# Designing a minibinder against a Sinobaca acetyltransferase

The target is an acetyltransferase (GNAT) family protein from Sinobaca.

Target sequence: MIIPLNVEDADTAQRILELQRTAYRIEADMMETDDIPPMRDNESALKKCGESFYGYEHEGAVIGLVSYHLKEGMLELCRLVVSPSYFRKGIGRQLVEFVLREPSWDLATVCTGSVNEPALSLYKSEGFQEAEELEVSPGIILTRLEQTKAEAESIKKPS

Starting binder: GERERLRRFLERMGFSEEEIRRLERRFDRIRASYPPADPGALLLMYMVRIRGERLAPPGVEIPPDLFTAFDLTDEEIEAAMEALLEAR

This is the structural model for those sequences.
């Protein structure tokens, strides 16, 4: 069940932070470090980020989350996090599809690492197309993917 | 299984035997830390990271977003692994 997550509620904020730390731990271990920026997130940052949060709840636990900005018709997917124990169960796709049902966007965007083929494949299967590569800081190259609402309606309506 | 597939991948990427054994130990540590994780998904993610590190220009980092959500089907995982084995 996908539910809104109120980041102003301290218990909810802590559950978000715990899920993020668990999911990012795999990547930190692969980078042979204990510290990467997403793991330094905190309750104050969640309250100030301006993102809308939704969680996938299962048996009283939030095992996945998605967040986005929506401003002036532009929807920007900000976070997509699934507990590693729940990979490959359709939770990530359900969260993305849930956000794309938002009625008031003209353009949806998402960024991921240019070498992250699993993420690129996931977003393309959801109707996104690669738009550009960005060097967002020295040594960090991302691919931005985009989808217009008109294209999304055309793809989803044929049957 | 997984270990044989990882070794073949590392050999095709041109790593030395010493490098291969180091990278195999690195993967073993990761897998031991995440035993509930899907082994095929974890292997693909690792191969993607290693390939990116090998091919990246000097000073380019691979961002930490490879493993925050993974939702590929078995068929998509196999296709991605075949693509990685054919590229270099």

All structures and effects on binding described here are computed predictions, not measurements.

## Round 1

Binder Arg49 lies against target Met30 and Met31, while loop residue Leu66 touches target Asn116 and hydrogen-bonds through its backbone to target Glu27. What does Arg49His + Leu66Ile do?

It scores far below the starting design, which remains the running best. No reliable complex is predicted. Histidine may be too short to reach the methionines, but either substitution could be responsible.

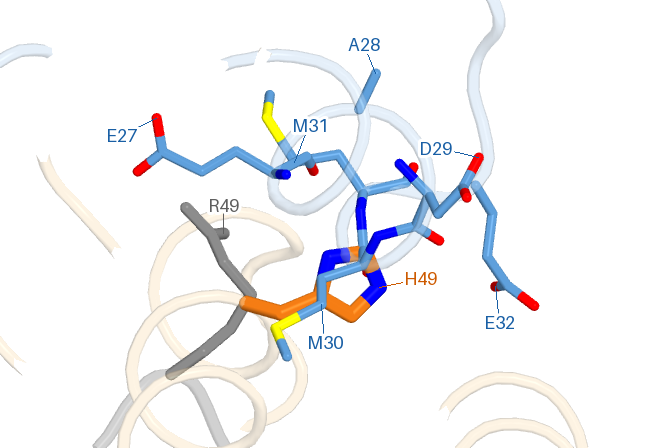
Arg49His near target Met30 and Met31, with the old side chain gray, the new one orange and target residues blue. Dashes in these pictures mark polar contacts in a single prediction; a bond that most other predictions lack is treated as absent in the text.

## Round 2

Binder Tyr34 rests on target Arg25, Ile26 and Asp29, hydrogen-bonding to the aspartate. Binder Arg49 covers the methionine pair, and Leu84 grazes target Glu117. How does Tyr34Lys + Arg49Met + Leu84Ala fare?

The predicted loss is large, and the binder's placement becomes uncertain. Removing tyrosine's ring and hydroxyl is one plausible cause among several.

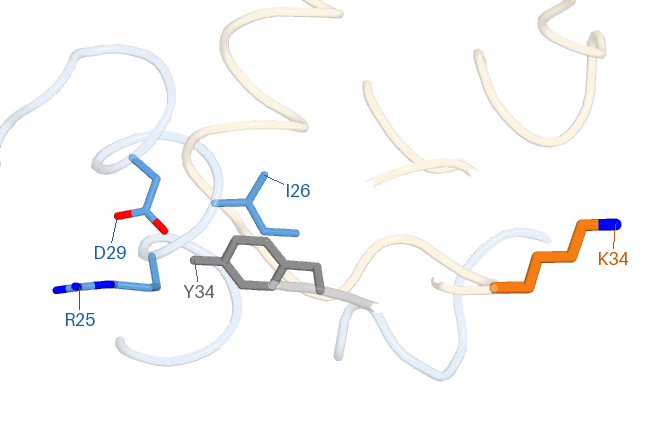
Tyr34Lys beside target Arg25, Ile26 and Asp29.

## Round 3

In the binder's long loop, Phe67 leans on target Glu27 and Met30. What follows from Phe67Val?

A large predicted loss follows, with no dependable model of the complex. Valine is also hydrophobic, so the position probably needs the ring's size or shape.

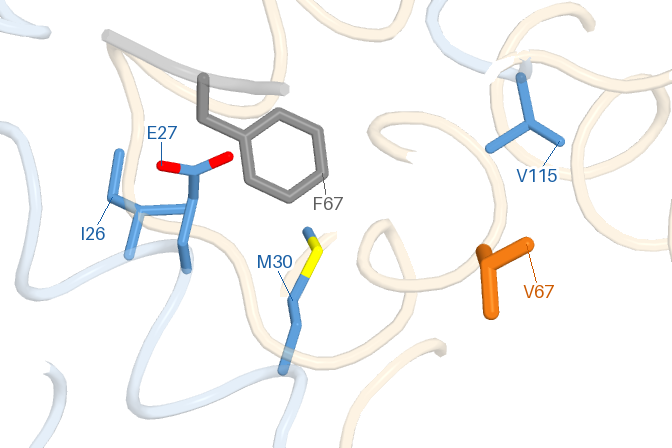
Phe67Val with target Glu27 and Met30.

## Round 4

Binder Ile30 touches target Met30, and binder Asp65 hydrogen-bonds to target Asn116 and, through its backbone, to the like-charged Glu27. Where does Ile30Met + Asp65Glu score?

It falls far below the running best and cannot be placed with confidence. The longer acid might disturb the loop's hydrogen bonds, although the methionine's effect cannot be separated.

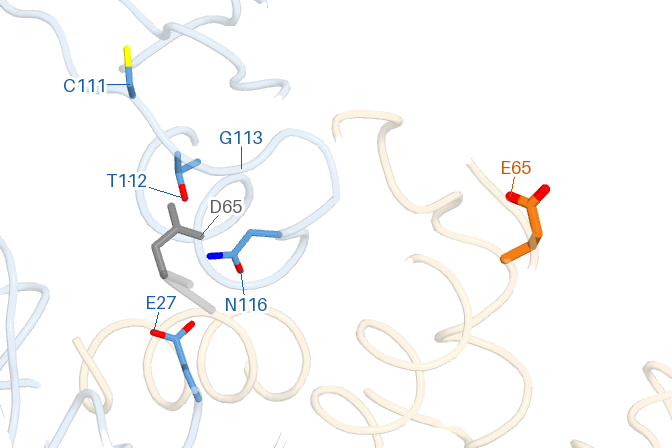
Asp65Glu near target Glu27, Thr112 and Asn116.

## Round 5

Binder Arg29 forms a salt bridge with target Glu32, while binder Leu42 and Arg49 both meet target Met30. What comes of Arg29Glu + Leu42His + Arg49Leu?

The result is a large predicted loss without a trustworthy structure. The reversed charge could repel target Glu32, and histidine may suit the nonpolar methionine poorly.

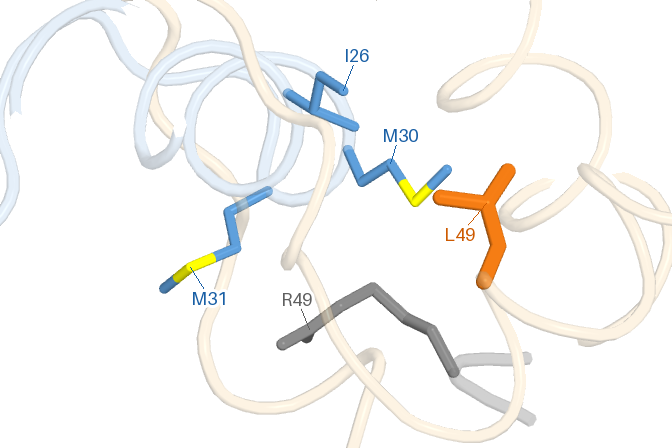
Arg49Leu with target Ile26, Met30 and Met31.

## Round 6

Binder Leu66 contacts target Asn116, and its backbone bonds to target Glu27. How does Leu66Asn compare?

It scores above the running best and is carried forward. Asn66 only brushes target Tyr24 and Leu80, but binder Pro64 now reaches target Met31, and binder Thr68 reaches target Ala23. Asparagine tolerates a wider range of backbone shapes, so it may let the loop settle differently.

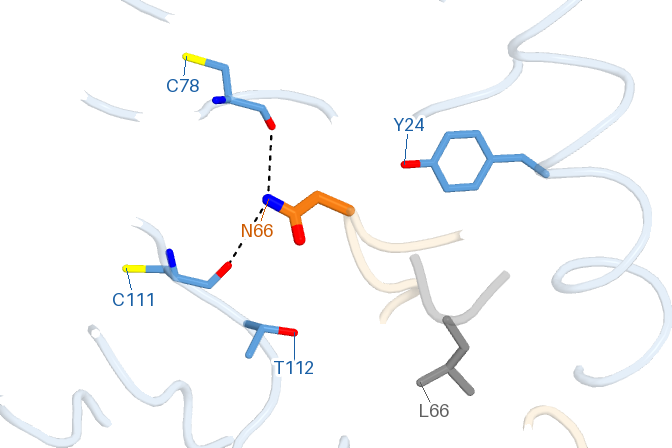
Leu66Asn near target Tyr24, Cys78 and Cys111.

## Round 7

Binder Leu44 and Leu72 both touch target Pro118, and binder Pro57 meets target Gly139. What is the effect of Leu44Ile + Pro57Phe + Leu72Val?

The variant scores far below the running best, leaving its contacts uncertain. Branching nearer the backbone may spoil the fit around Pro118, or losing proline may loosen the loop.

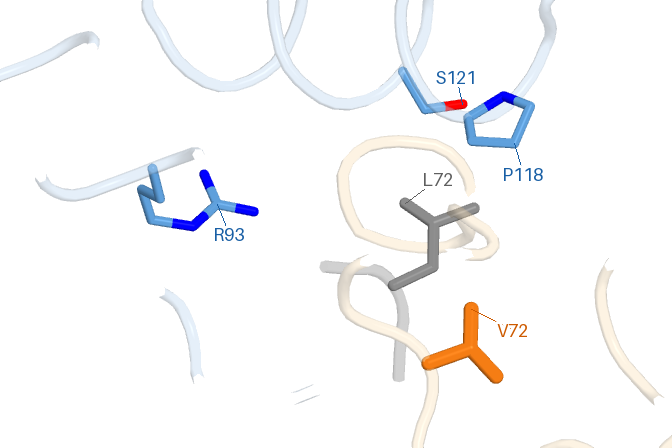
Leu72Val with target Arg93, Pro118 and Ser121.

## Round 8

Ala41, in the binder's third helix, sits just within reach of target Phe87 and Arg88. What does Ala41Asn bring?

It brings a predicted loss and is dropped. Asn41 touches the same residues just as lightly, while binder Ile77 loses contact with target Arg88, suggesting that the added bulk disturbs nearby packing.

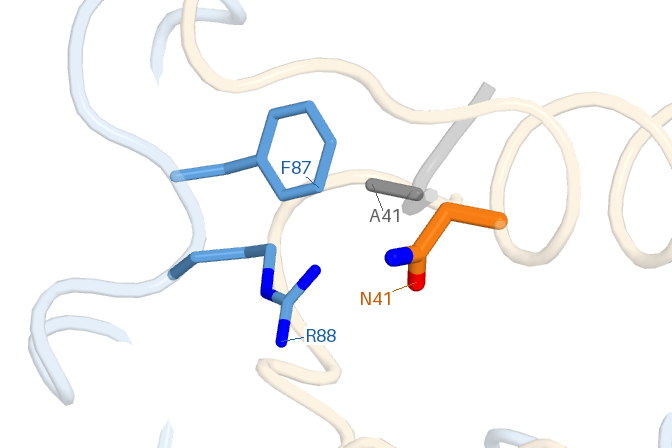
Ala41Asn beside target Phe87 and Arg88.

## Round 9

Further along that helix, Glu53 skims target Met30. How does Glu53Arg fare?

It scores below the running best. Arg53 finds no lasting partner. Binder Arg22 and Arg49 gain contacts with target Glu32 and Glu27, respectively, but binder Pro64 leaves target Met31 and Ile36, and binder Asp65 loses its backbone bond to Glu27. The loop's losses may outweigh the additions.

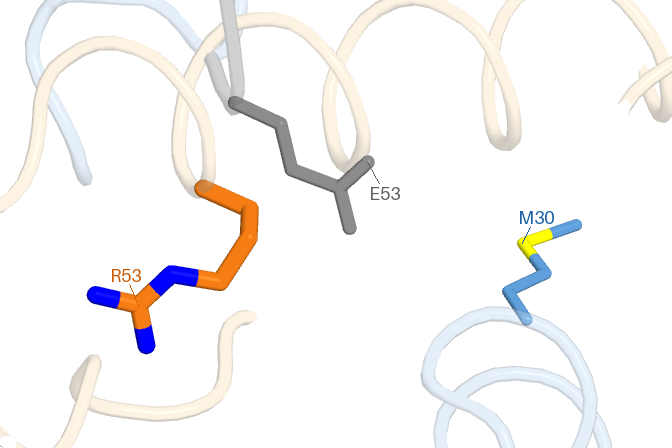
Glu53Arg near target Met30.

## Round 10

Also in the third helix, Leu44 presses on target Pro118, and Gly52 hardly reaches target Val115. What happens with Leu44Ala + Gly52Gln?

A predicted gain makes this the running best. Ala44 only grazes Pro118, which binder Ala80 now contacts. Gln52 lies against target Val115 and Ile140 and hydrogen-bonds to the Gly139 backbone, while binder Pro57 shifts from Gly139 to target Pro138. Glutamine plausibly fills a gap, though the smaller alanine may contribute too.

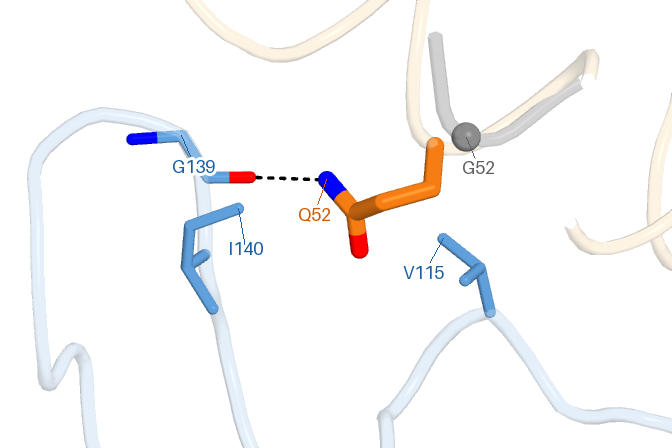
Gly52Gln with target Val115, Gly139 and Ile140.

## Round 11

Binder Val48 touches target Val115, Asn116 and Pro118; binder Gln52 bonds to target Gly139; and binder Asp71 bonds to the target backbone at Gly90, Gly92 and Arg93. Where does Val48Met + Gln52Val + Asp71Glu land?

It scores far below the running best. Met48 keeps the same partners, Val52 retains only Val115, and Glu71's side-chain bonds shift to the target backbone from Arg88 to Ile91. Binder Asp65 also loses a backbone bond to target Tyr24. Losing glutamine's reach or displacing the loop could explain the result.

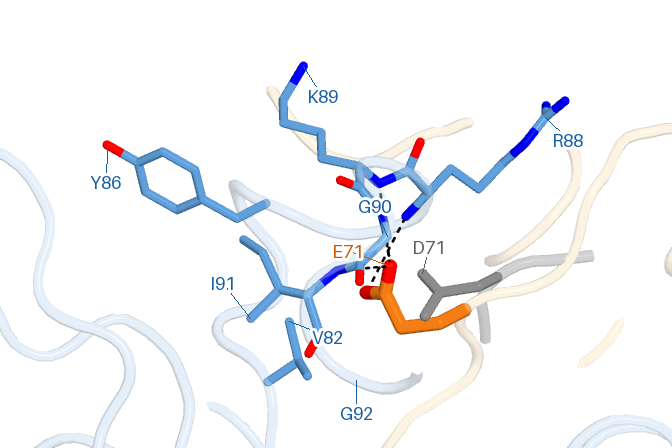
Asp71Glu beside target Arg88 through Gly92.

## Round 12

Binder Arg26 pairs with target Glu32 and hydrogen-bonds to the target's Met30 backbone, while binder Leu55 brushes target Val115 and Gly139. What does Arg26Asn + Leu55Met do?

It gives a large predicted loss and no credible arrangement of the chains. Asparagine lacks arginine's charge and length, a likely cause that this pair cannot isolate.

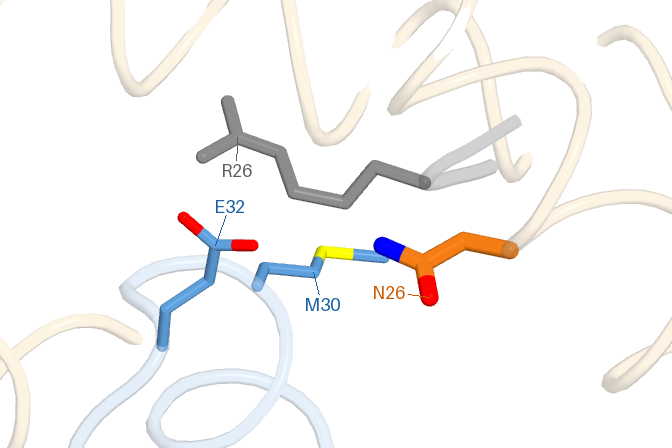
Arg26Asn with target Met30 and Glu32.

## Round 13

Asp74, in the binder's fourth helix, makes a salt bridge with target Arg88. How does Asp74Gln score?

It comes in far below the running best, and its position on the target is unresolved. Neutral glutamine cannot replace the charge pair, which probably helps anchor this helix.

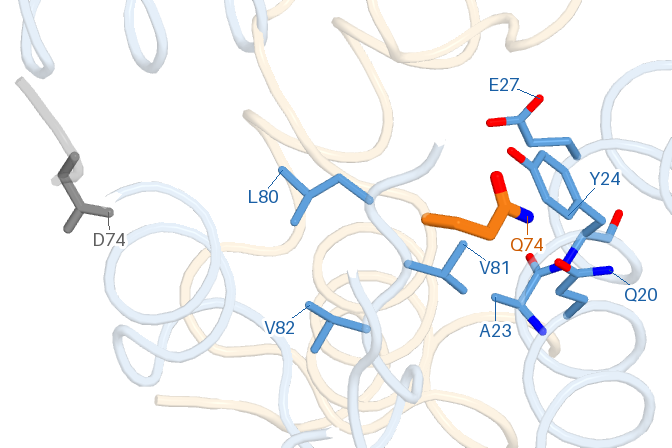
Asp74Gln shown with target Tyr24, Glu27 and Leu80.

## Round 14

Binder loop residue Pro36 rests on target Ser85. What difference does Pro36Asp make?

It scores about level with the running best and is not kept. Asp36 lightly touches target Pro84 and Ser85, suggesting a tolerant position.

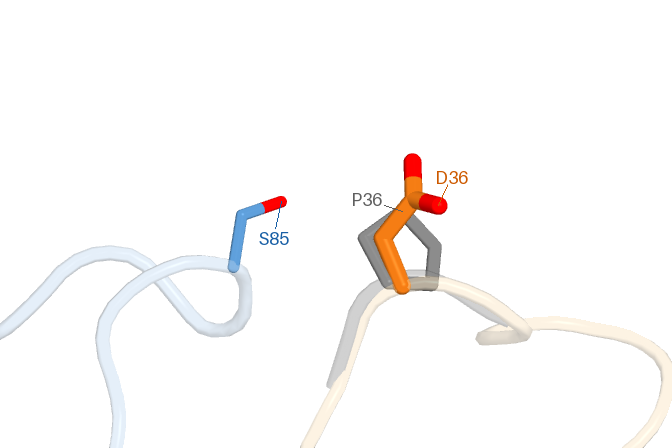
Pro36Asp beside target Ser85.

## Round 15

Binder Pro36 touches target Ser85, Ala41 now sits against target Phe87 and Arg88, and loop residue Val60 meets target Ile140. What comes of Pro36Asp + Ala41Asn + Val60Ile?

The combination scores above the running best, and all three are kept. Asp36 retains Ser85, Asn41 retains Phe87, and Ile60 spans target Pro138 and Ile140. Binder Asn66 and Thr68 gain hydrogen bonds to the target backbone at Leu80 and Val82, while binder Asp71 trades some backbone bonding for a salt bridge with target Arg93.

Alone, Pro36Asp is neutral and Ala41Asn is a predicted loss in an earlier design. Isoleucine's extra nonpolar reach is therefore an attractive explanation, but the substitutions may act together.

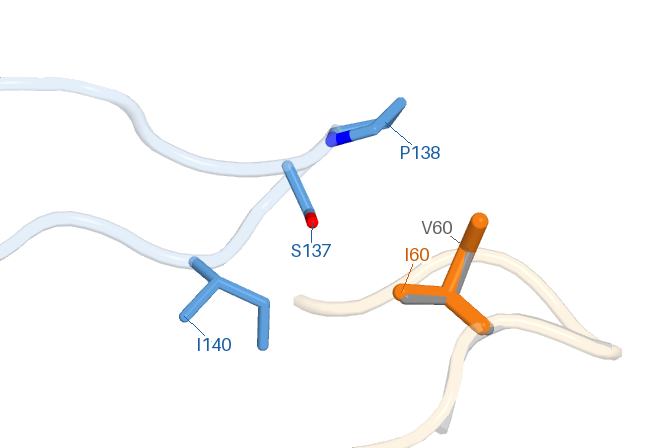
Val60Ile near target Ser137, Pro138 and Ile140.

## Round 16

Binder Arg29 and Asp74 pair with target Glu32 and Arg88, respectively, and binder Pro64 nestles among target Tyr24, Ile36, Pro37 and Pro38. How does Arg29Ile + Pro64Asp + Asp74Pro fare?

The predicted loss is large, and no reliable complex emerges. Removing both salt bridges and putting a charge in a nonpolar patch could each contribute.

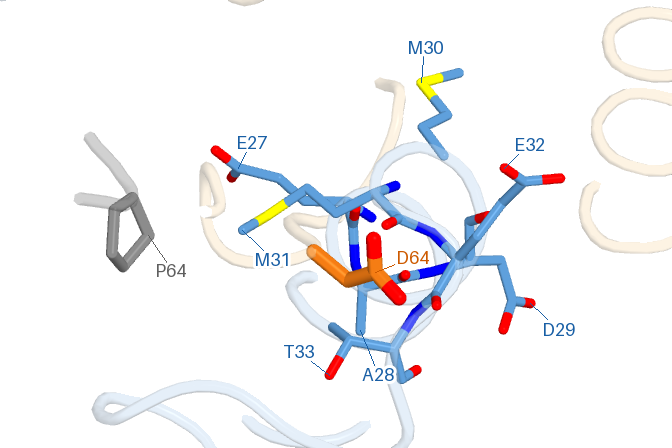
Pro64Asp shown with target Glu27, Met30 and Met31.

## What this target wants from a binder

The best design overall comes from round 15 and scores far above the start, with a confidently predicted interface. It carries Pro36Asp + Ala41Asn + Leu44Ala + Gly52Gln + Val60Ile + Leu66Asn.

Final binder: GERERLRRFLERMGFSEEEIRRLERRFDRIRASYPDADPGNLLAMYMVRIRQERLAPPGIEIPPDNFTAFDLTDEEIEAAMEALLEAR

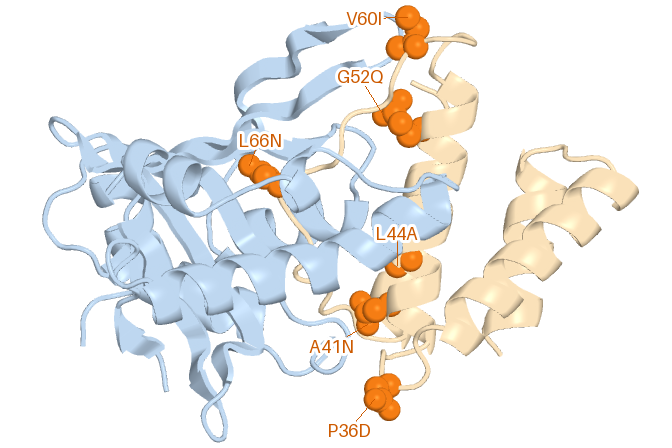
The final complex, with the target pale blue, the binder pale orange and side chains that differ from the start as orange spheres.

The predictions favor a binder loop that hydrogen-bonds along the target's backbone, using short polar side chains at Asp65, Asn66, Thr68 and Asp71. They also favor a large aromatic at binder position 67, where phenylalanine ends up among target Leu80, Pro118, Ala119, Leu122 and Tyr123, away from its starting partners.

Around the loop, complementary charges are favored: binder Asp74 opposite target Arg88 and, on less direct evidence, binder Arg26 and Arg29 opposite target Glu32. Combined substitutions also support keeping the binder's aromatic Tyr34, long polar Gln52, and nonpolar Ile60, Pro64 and Leu72, along with Arg49, which finally pairs with target Glu27.

The clearest things to avoid in the binder are shrinking Phe67 and neutralizing Asp74, followed by reversing the charge of Glu53. Every variant replacing Arg49 also shows a large predicted loss, though always alongside other substitutions.